Edits to a minibinder against a DUF3224 protein

The target was a DUF3224 domain-containing protein from Pseudomonadota, possibly a single domain of it: MSHAAGTFEVKITPVAPEPDAPADTHGRMKLAKTFHGDLEGTGVGEMLGIMAGQSGAYVALERVTGVLNGRQGGFSMVHRGVMNAGSQELLITIVPGSGSGDLAGVSGVFHLTIADGEHRYVLDYSLPE

The starting binder had 63 residues: ETEREIWIKRQARELAKGPFPEDESAKEISIEELREILKEGGFSEEDIELFIKQFKKTRKELQ

Backbone model:
């Protein structure tokens, strides 16, 4: 098990709904990240979300491209967030089989923390080698 | 009130009340920045004006 840590900037951009979408249709957003630290690169993806007050859920798929602890390549992540009356469960994992380049075969779990406006990550990952 | 107008107002209220779990920057977004990201997202001028109107209203109510 290997570890990578650092920070990221993120931009989430709302996407206009289809013209005839019902009023209760979920939201769509574009996701863009720039990673710093042990992972240097970018993430791009799409998110779908439904929020109701302090509760809701979102899902996302994100493609990361860059250098992870000196290995150049890419991988995809799947996000699942569930918020229930102010509590939240957030799970972000590497999509099996999505690794490319020197990251072929990568698997792992992505942890984020947001404190004082700073977005930090820890990626716990494994490679077949 | 149309389905689209209801949807727009709901999105504006949700954004004004708090950021997505992965991003808190929406709390501090300027109206100018908000207008630009809505344009990037393909919202019409009419939708943008409605969104911003509701966003300002909700942000003021939270103060």

The site on the target combined a largely hydrophobic strand surface with a loop running from V15 to H26. The binder's first helix lay along that loop, its F20–D23 loop sat against the strands, and its third helix covered target K11–A16. All structures and binding outcomes here were computed, not measured. Each mutant was made from the best design so far.

Mutant 1. E24N changed a binder glutamate in helix 2 that rested against target I114. Provided E24N was present, the binder's predicted hold on the target stayed about the same, and the edit was not kept. Asparagine only grazed target I114 and H119, suggesting that the original contact mattered little in this design.

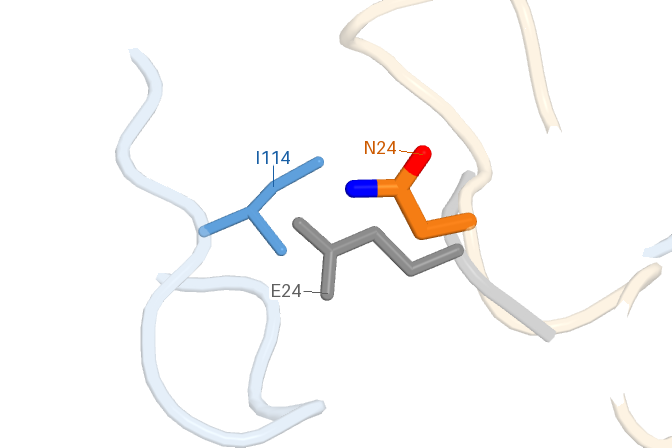
E24N near target I114, with the old side chain gray, the new one orange and target residues blue. In every panel, a dashed line is a polar contact in that particular model; a bond that most other predictions lack is treated as absent in the text.

Mutant 2. E24L and E40F replaced that same glutamate and another, in helix 3, that formed a salt bridge with target K11. Next to the best design so far, this mutant was predicted to bind worse. Leucine met target V10 and phenylalanine met target T13. The lost salt bridge may have outweighed those contacts, though the edits were not separated.

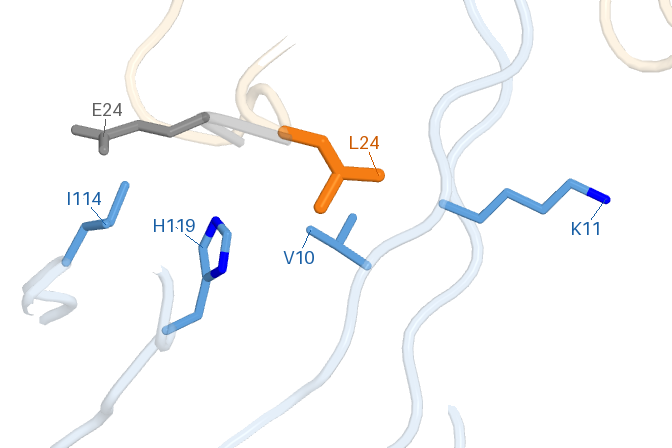
E24L with target V10, K11, I114 and H119.

Mutant 3. F43P replaced a binder loop phenylalanine lying across target P14, V15 and A16. The flag on F43P was a large predicted affinity loss. The complex could not be modelled reliably, so no new contacts could be read. Proline probably removed hydrophobic cover and may also have distorted the loop.

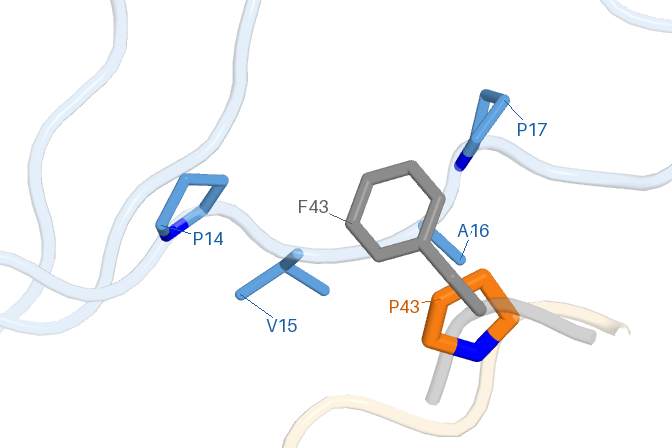
F43P laid onto the earlier design's pose, with target P14–P17.

Mutant 4. E24V and I37N changed the binder residues touching target I114 and P14, respectively. With both present, the modelled hold was essentially unchanged, and neither was kept. Valine stayed against target I114 while asparagine moved to target T13. Both positions appeared tolerant, unless opposing effects cancelled.

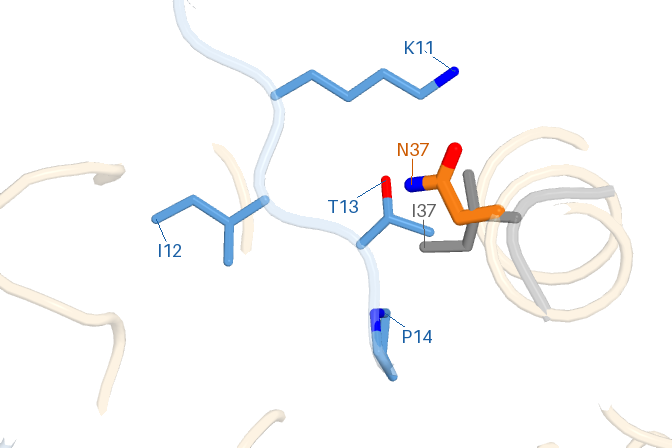
I37N with target K11–P14.

Mutant 5. E3A and E14F altered helix 1, where binder E3 hydrogen-bonded to the backbone of target A23 and binder E14 touched target M51. Compared with the best design so far, predicted binding was worse. Phenylalanine reached target M29 as well as M51, but alanine could not make the hydrogen bond, and binder R10 lost its bond to target T25. A looser grip on the target loop was a plausible cause.

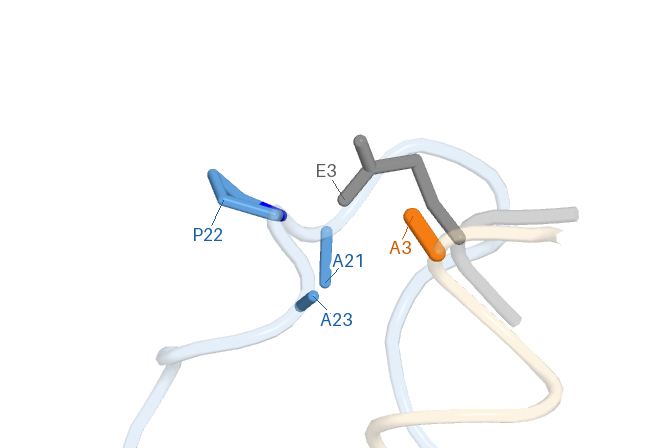
E3A with target A21, P22 and A23.

Mutant 6. R10I replaced a helix 1 arginine that hydrogen-bonded to the backbone of target A23 and T25. This one was flagged for a predicted loss of affinity. Isoleucine merely brushed target A23. The exposed backbone carbonyls probably needed a long hydrogen-bond donor, a role no aliphatic side chain can fill.

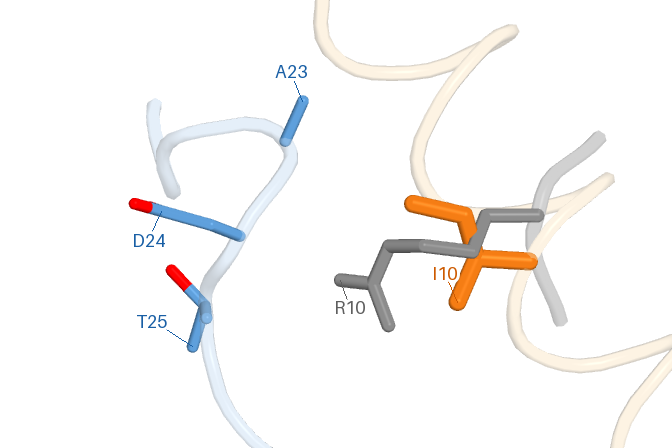
R10I with target A23, D24 and T25.

Mutant 7. P21G and F43W changed the binder proline against target Y58 and the phenylalanine over target P14–A16. With this pair, the predicted hold loosened. Glycine made no lasting contact. Tryptophan hydrogen-bonded to the backbone of target P14 and reached target P17, which binder R4 no longer touched. Either extra loop flexibility or the bulkier ring could have been responsible.

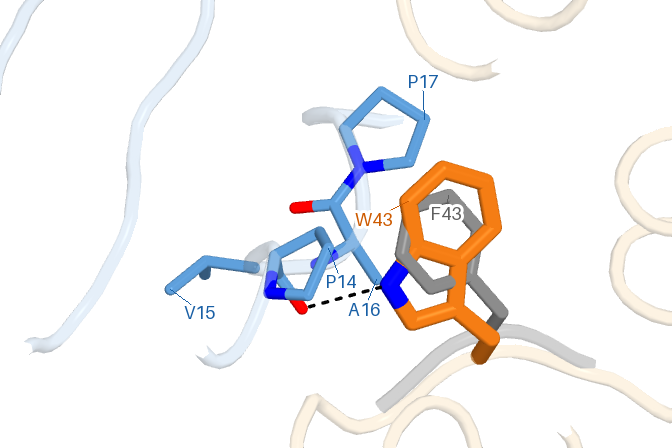
F43W with target P14–P17.

Mutant 8. P19I and F51W changed binder residues in the central loop and helix 4, neither of which touched the target consistently. Against the best design so far, this mutant was predicted to bind better, and both edits were carried forward. Isoleucine met target M51 and Q54, tryptophan met target P14, and binder F43 extended to target P17. The pair probably buried more hydrophobic surface, though neither edit could be credited alone.

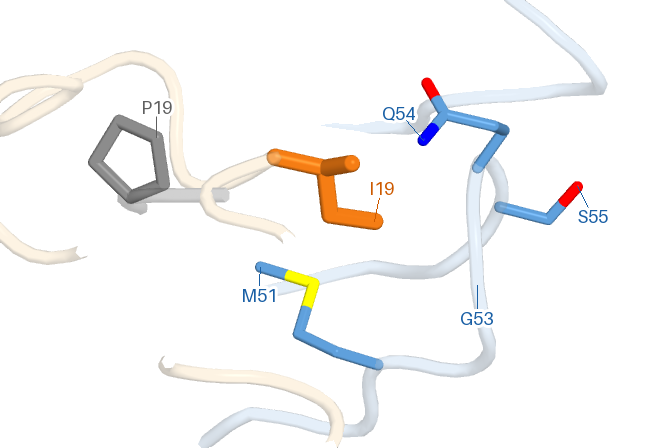
P19I with target M51, G53, Q54 and S55, the old binder laid onto the new pose.

Mutant 9. W7M and P21W replaced the binder tryptophan that lay against target P17, A23 and T25 and hydrogen-bonded to the T25 backbone, and the proline now touching target Y58, M83 and Q88. The prediction flagged an affinity loss. Methionine stayed on the target loop without the hydrogen bond, while the new tryptophan added target M51 and A57. Those additions may not have repaid the loss of the binder's W7 ring.

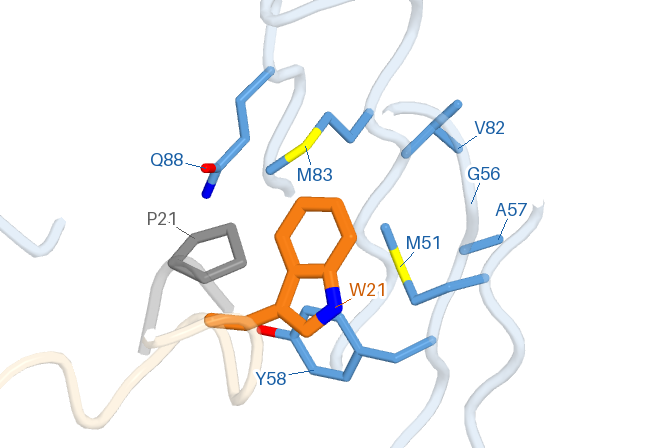
P21W with target M51, A57, Y58, M83 and Q88.

Mutant 10. I37K replaced the helix 3 isoleucine beside target P14. With lysine there, the computed hold stayed about level, and the edit was not kept. Lysine hydrogen-bonded to the backbone of target I12, apparently an even trade for the hydrophobic contact.

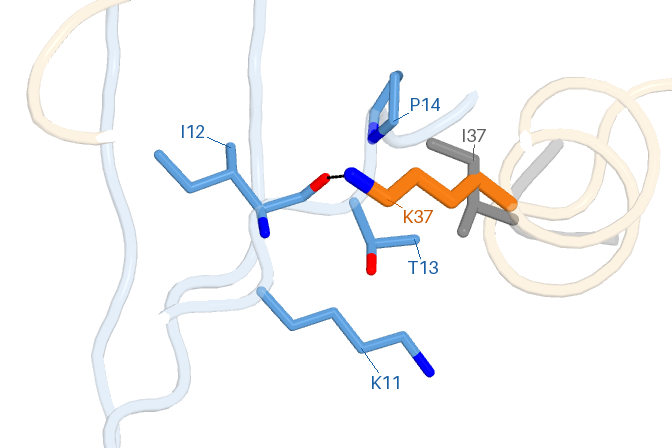
I37K with target K11–P14.

Mutant 11. E3K and E40N replaced the binder glutamates that bonded to the target's A23 backbone and K11 side chain. Next to the best design so far, predicted binding was far worse. Lysine touched target A23 without a hydrogen bond, and asparagine only skimmed target T13. Losing polar anchors on separate helices probably explained it, though their shares were unknown.

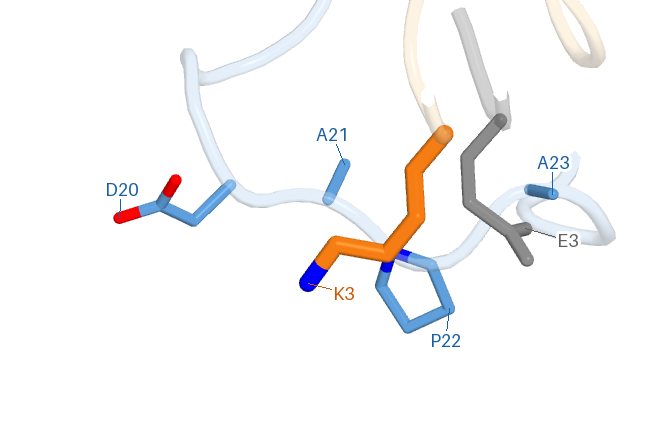
E3K with target D20–A23.

Mutant 12. I37K and F43W together changed the binder residues covering target P14 and, in the phenylalanine's case, V15–P17 too. The flag was a large predicted affinity loss. Lysine and tryptophan hydrogen-bonded to the backbone of target I12 and P14, respectively, while binder I19 left target Q54. Since I37K alone had been neutral, suspicion fell on F43W or the combination, although the contacts did not explain so large a drop.

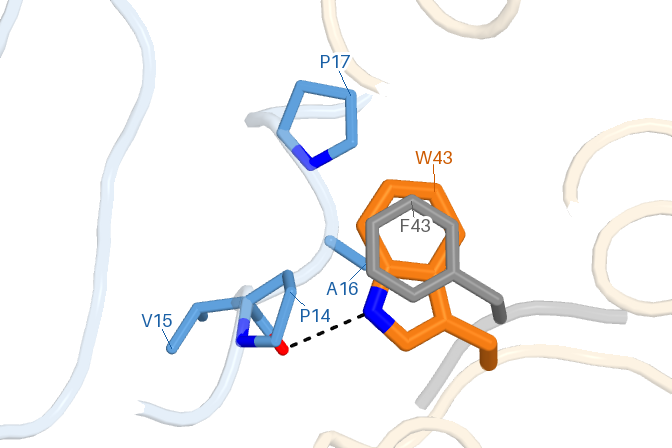
F43W with target P14–P17.

Mutant 13. D23A shortened a binder loop aspartate lying against target V10. Provided D23A was present, the predicted hold tightened, and the edit was carried forward. Alanine lightly touched target V10, I12, M29 and H119. Binder F20 gained target G49 and M83, and the backbone of binder P21 hydrogen-bonded to target H119. Removing a charge from hydrophobic surroundings probably let the loop settle better.

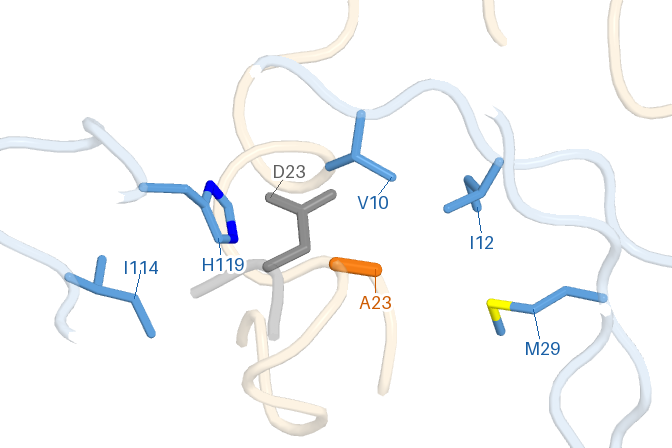
D23A with target V10, I12, M29, I114 and H119.

Mutant 14. L38K replaced a helix 3 leucine resting on target P14. Beside the best design so far, this mutant was expected to bind far worse. Lysine hardly reached target P14, and binder F20 lost target M47 and G49. A charge in this hydrophobic cluster may have shifted the whole binder.

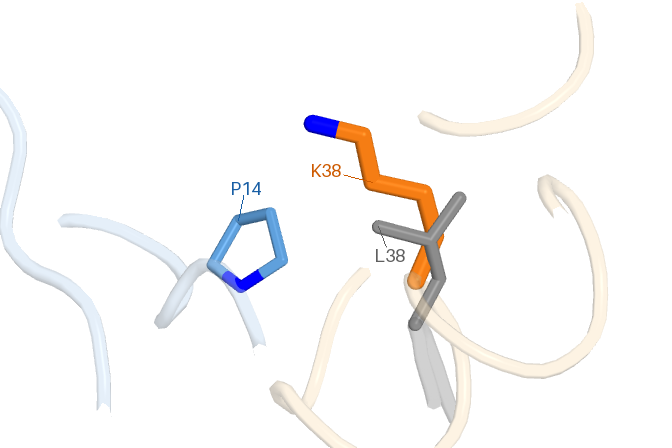
L38K with target P14.

Mutant 15. E14I and E24F replaced the binder glutamates against target M51 and I114. The pair was flagged for a large predicted loss. Isoleucine kept target M51, but phenylalanine only grazed target V10, I12 and H119. As in mutant 5, which also made position 14 hydrophobic, binder R10 lost its bond to target T25. Helix 1 may have been displaced, though neither edit was isolated.

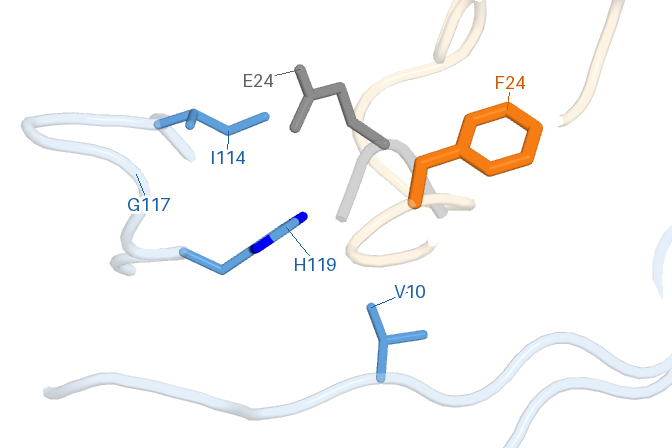
E24F with target V10, I114, G117 and H119.

Mutant 16. I6E replaced a helix 1 isoleucine touching target A23. With I6E present, the modelled hold loosened sharply. Glutamate found no steady partner, binder E3 lost its bond to target A23, and binder R4 left target P17. The acidic target loop may have repelled the added negative charge.

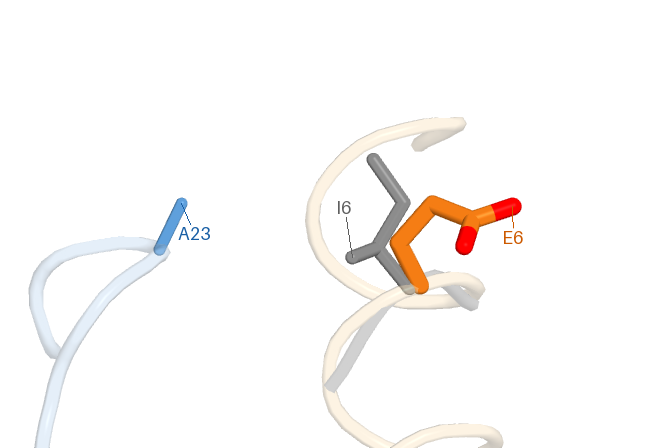
I6E with target A23.

Mutant 17. E24N again replaced the glutamate against target I114, now in the binder carrying P19I, F51W and D23A. Relative to the best design so far, it was predicted to bind worse. Asparagine again just brushed target I114 and H119, and binder I37 lost target I12. The contrast with mutant 1 suggested a dependence on background, which the contacts did not clearly explain.

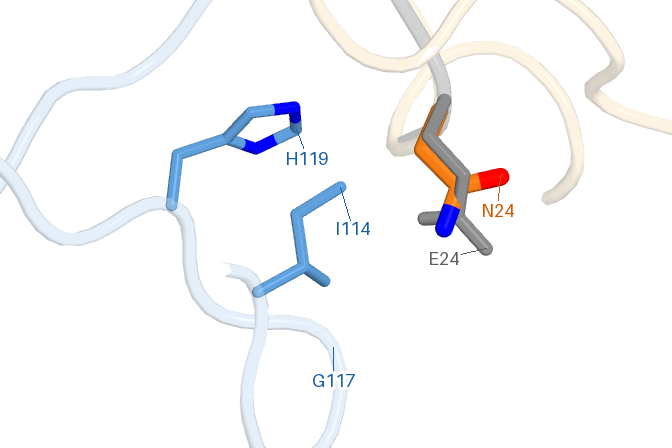
E24N with target I114, G117 and H119.

Mutant 18. E22P replaced a binder loop glutamate that formed a salt bridge with target K33, hydrogen-bonded to target Y58 and H79, and bonded through its backbone to target H119. The flag was a predicted affinity loss. Proline kept only a contact with target Y58, and binder P21 also lost its bond to target H119. Losing this network probably outweighed any relief from the like charge of nearby target E62.

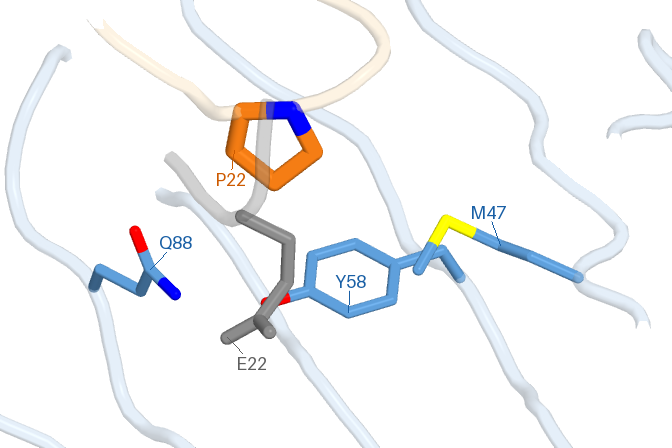
E22P with target M47, Y58 and Q88, the old binder laid onto the new pose.

The best design overall was mutant 13, carrying P19I, D23A and F51W. It had a confidently modelled interface and was predicted to bind far better than the start: ETEREIWIKRQARELAKGIFPEAESAKEISIEELREILKEGGFSEEDIELWIKQFKKTRKELQ

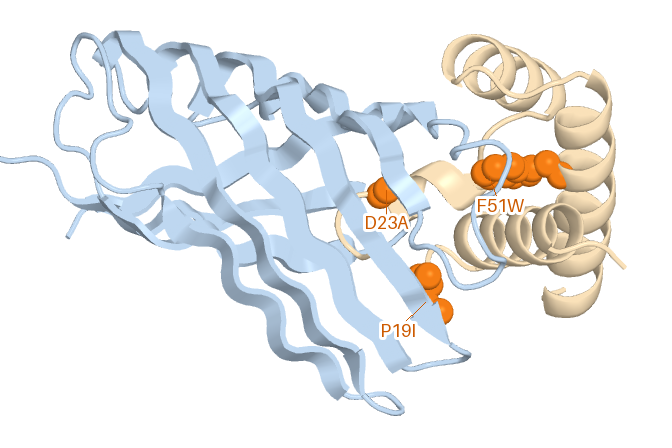
The final complex, with the target pale blue, the binder pale orange and side chains differing from the start as orange spheres.

Against the target's strands, the predictions favored a mostly hydrophobic binder loop: I19 at target M51, an aromatic F20 (never varied) over target M47, M51 and Y58, and a small, uncharged residue at binder position 23. Binder E22 supplied the acid for target K33, Y58 and H79. Around target P14, they favored the binder's hydrophobic L38 and F43, with W51 helping as part of a pair, while position 37 accepted polar side chains. Along the target loop, they favored hydrophobic I6 and the hydrogen-bond donor R10. Evidence for keeping binder E3, W7, E14, P21 and E40 came only from paired edits, and E24 was best left alone in the final background. The changes to avoid were charges at binder positions 6 and 38, proline at 22 or 43, and probably tryptophan at 43.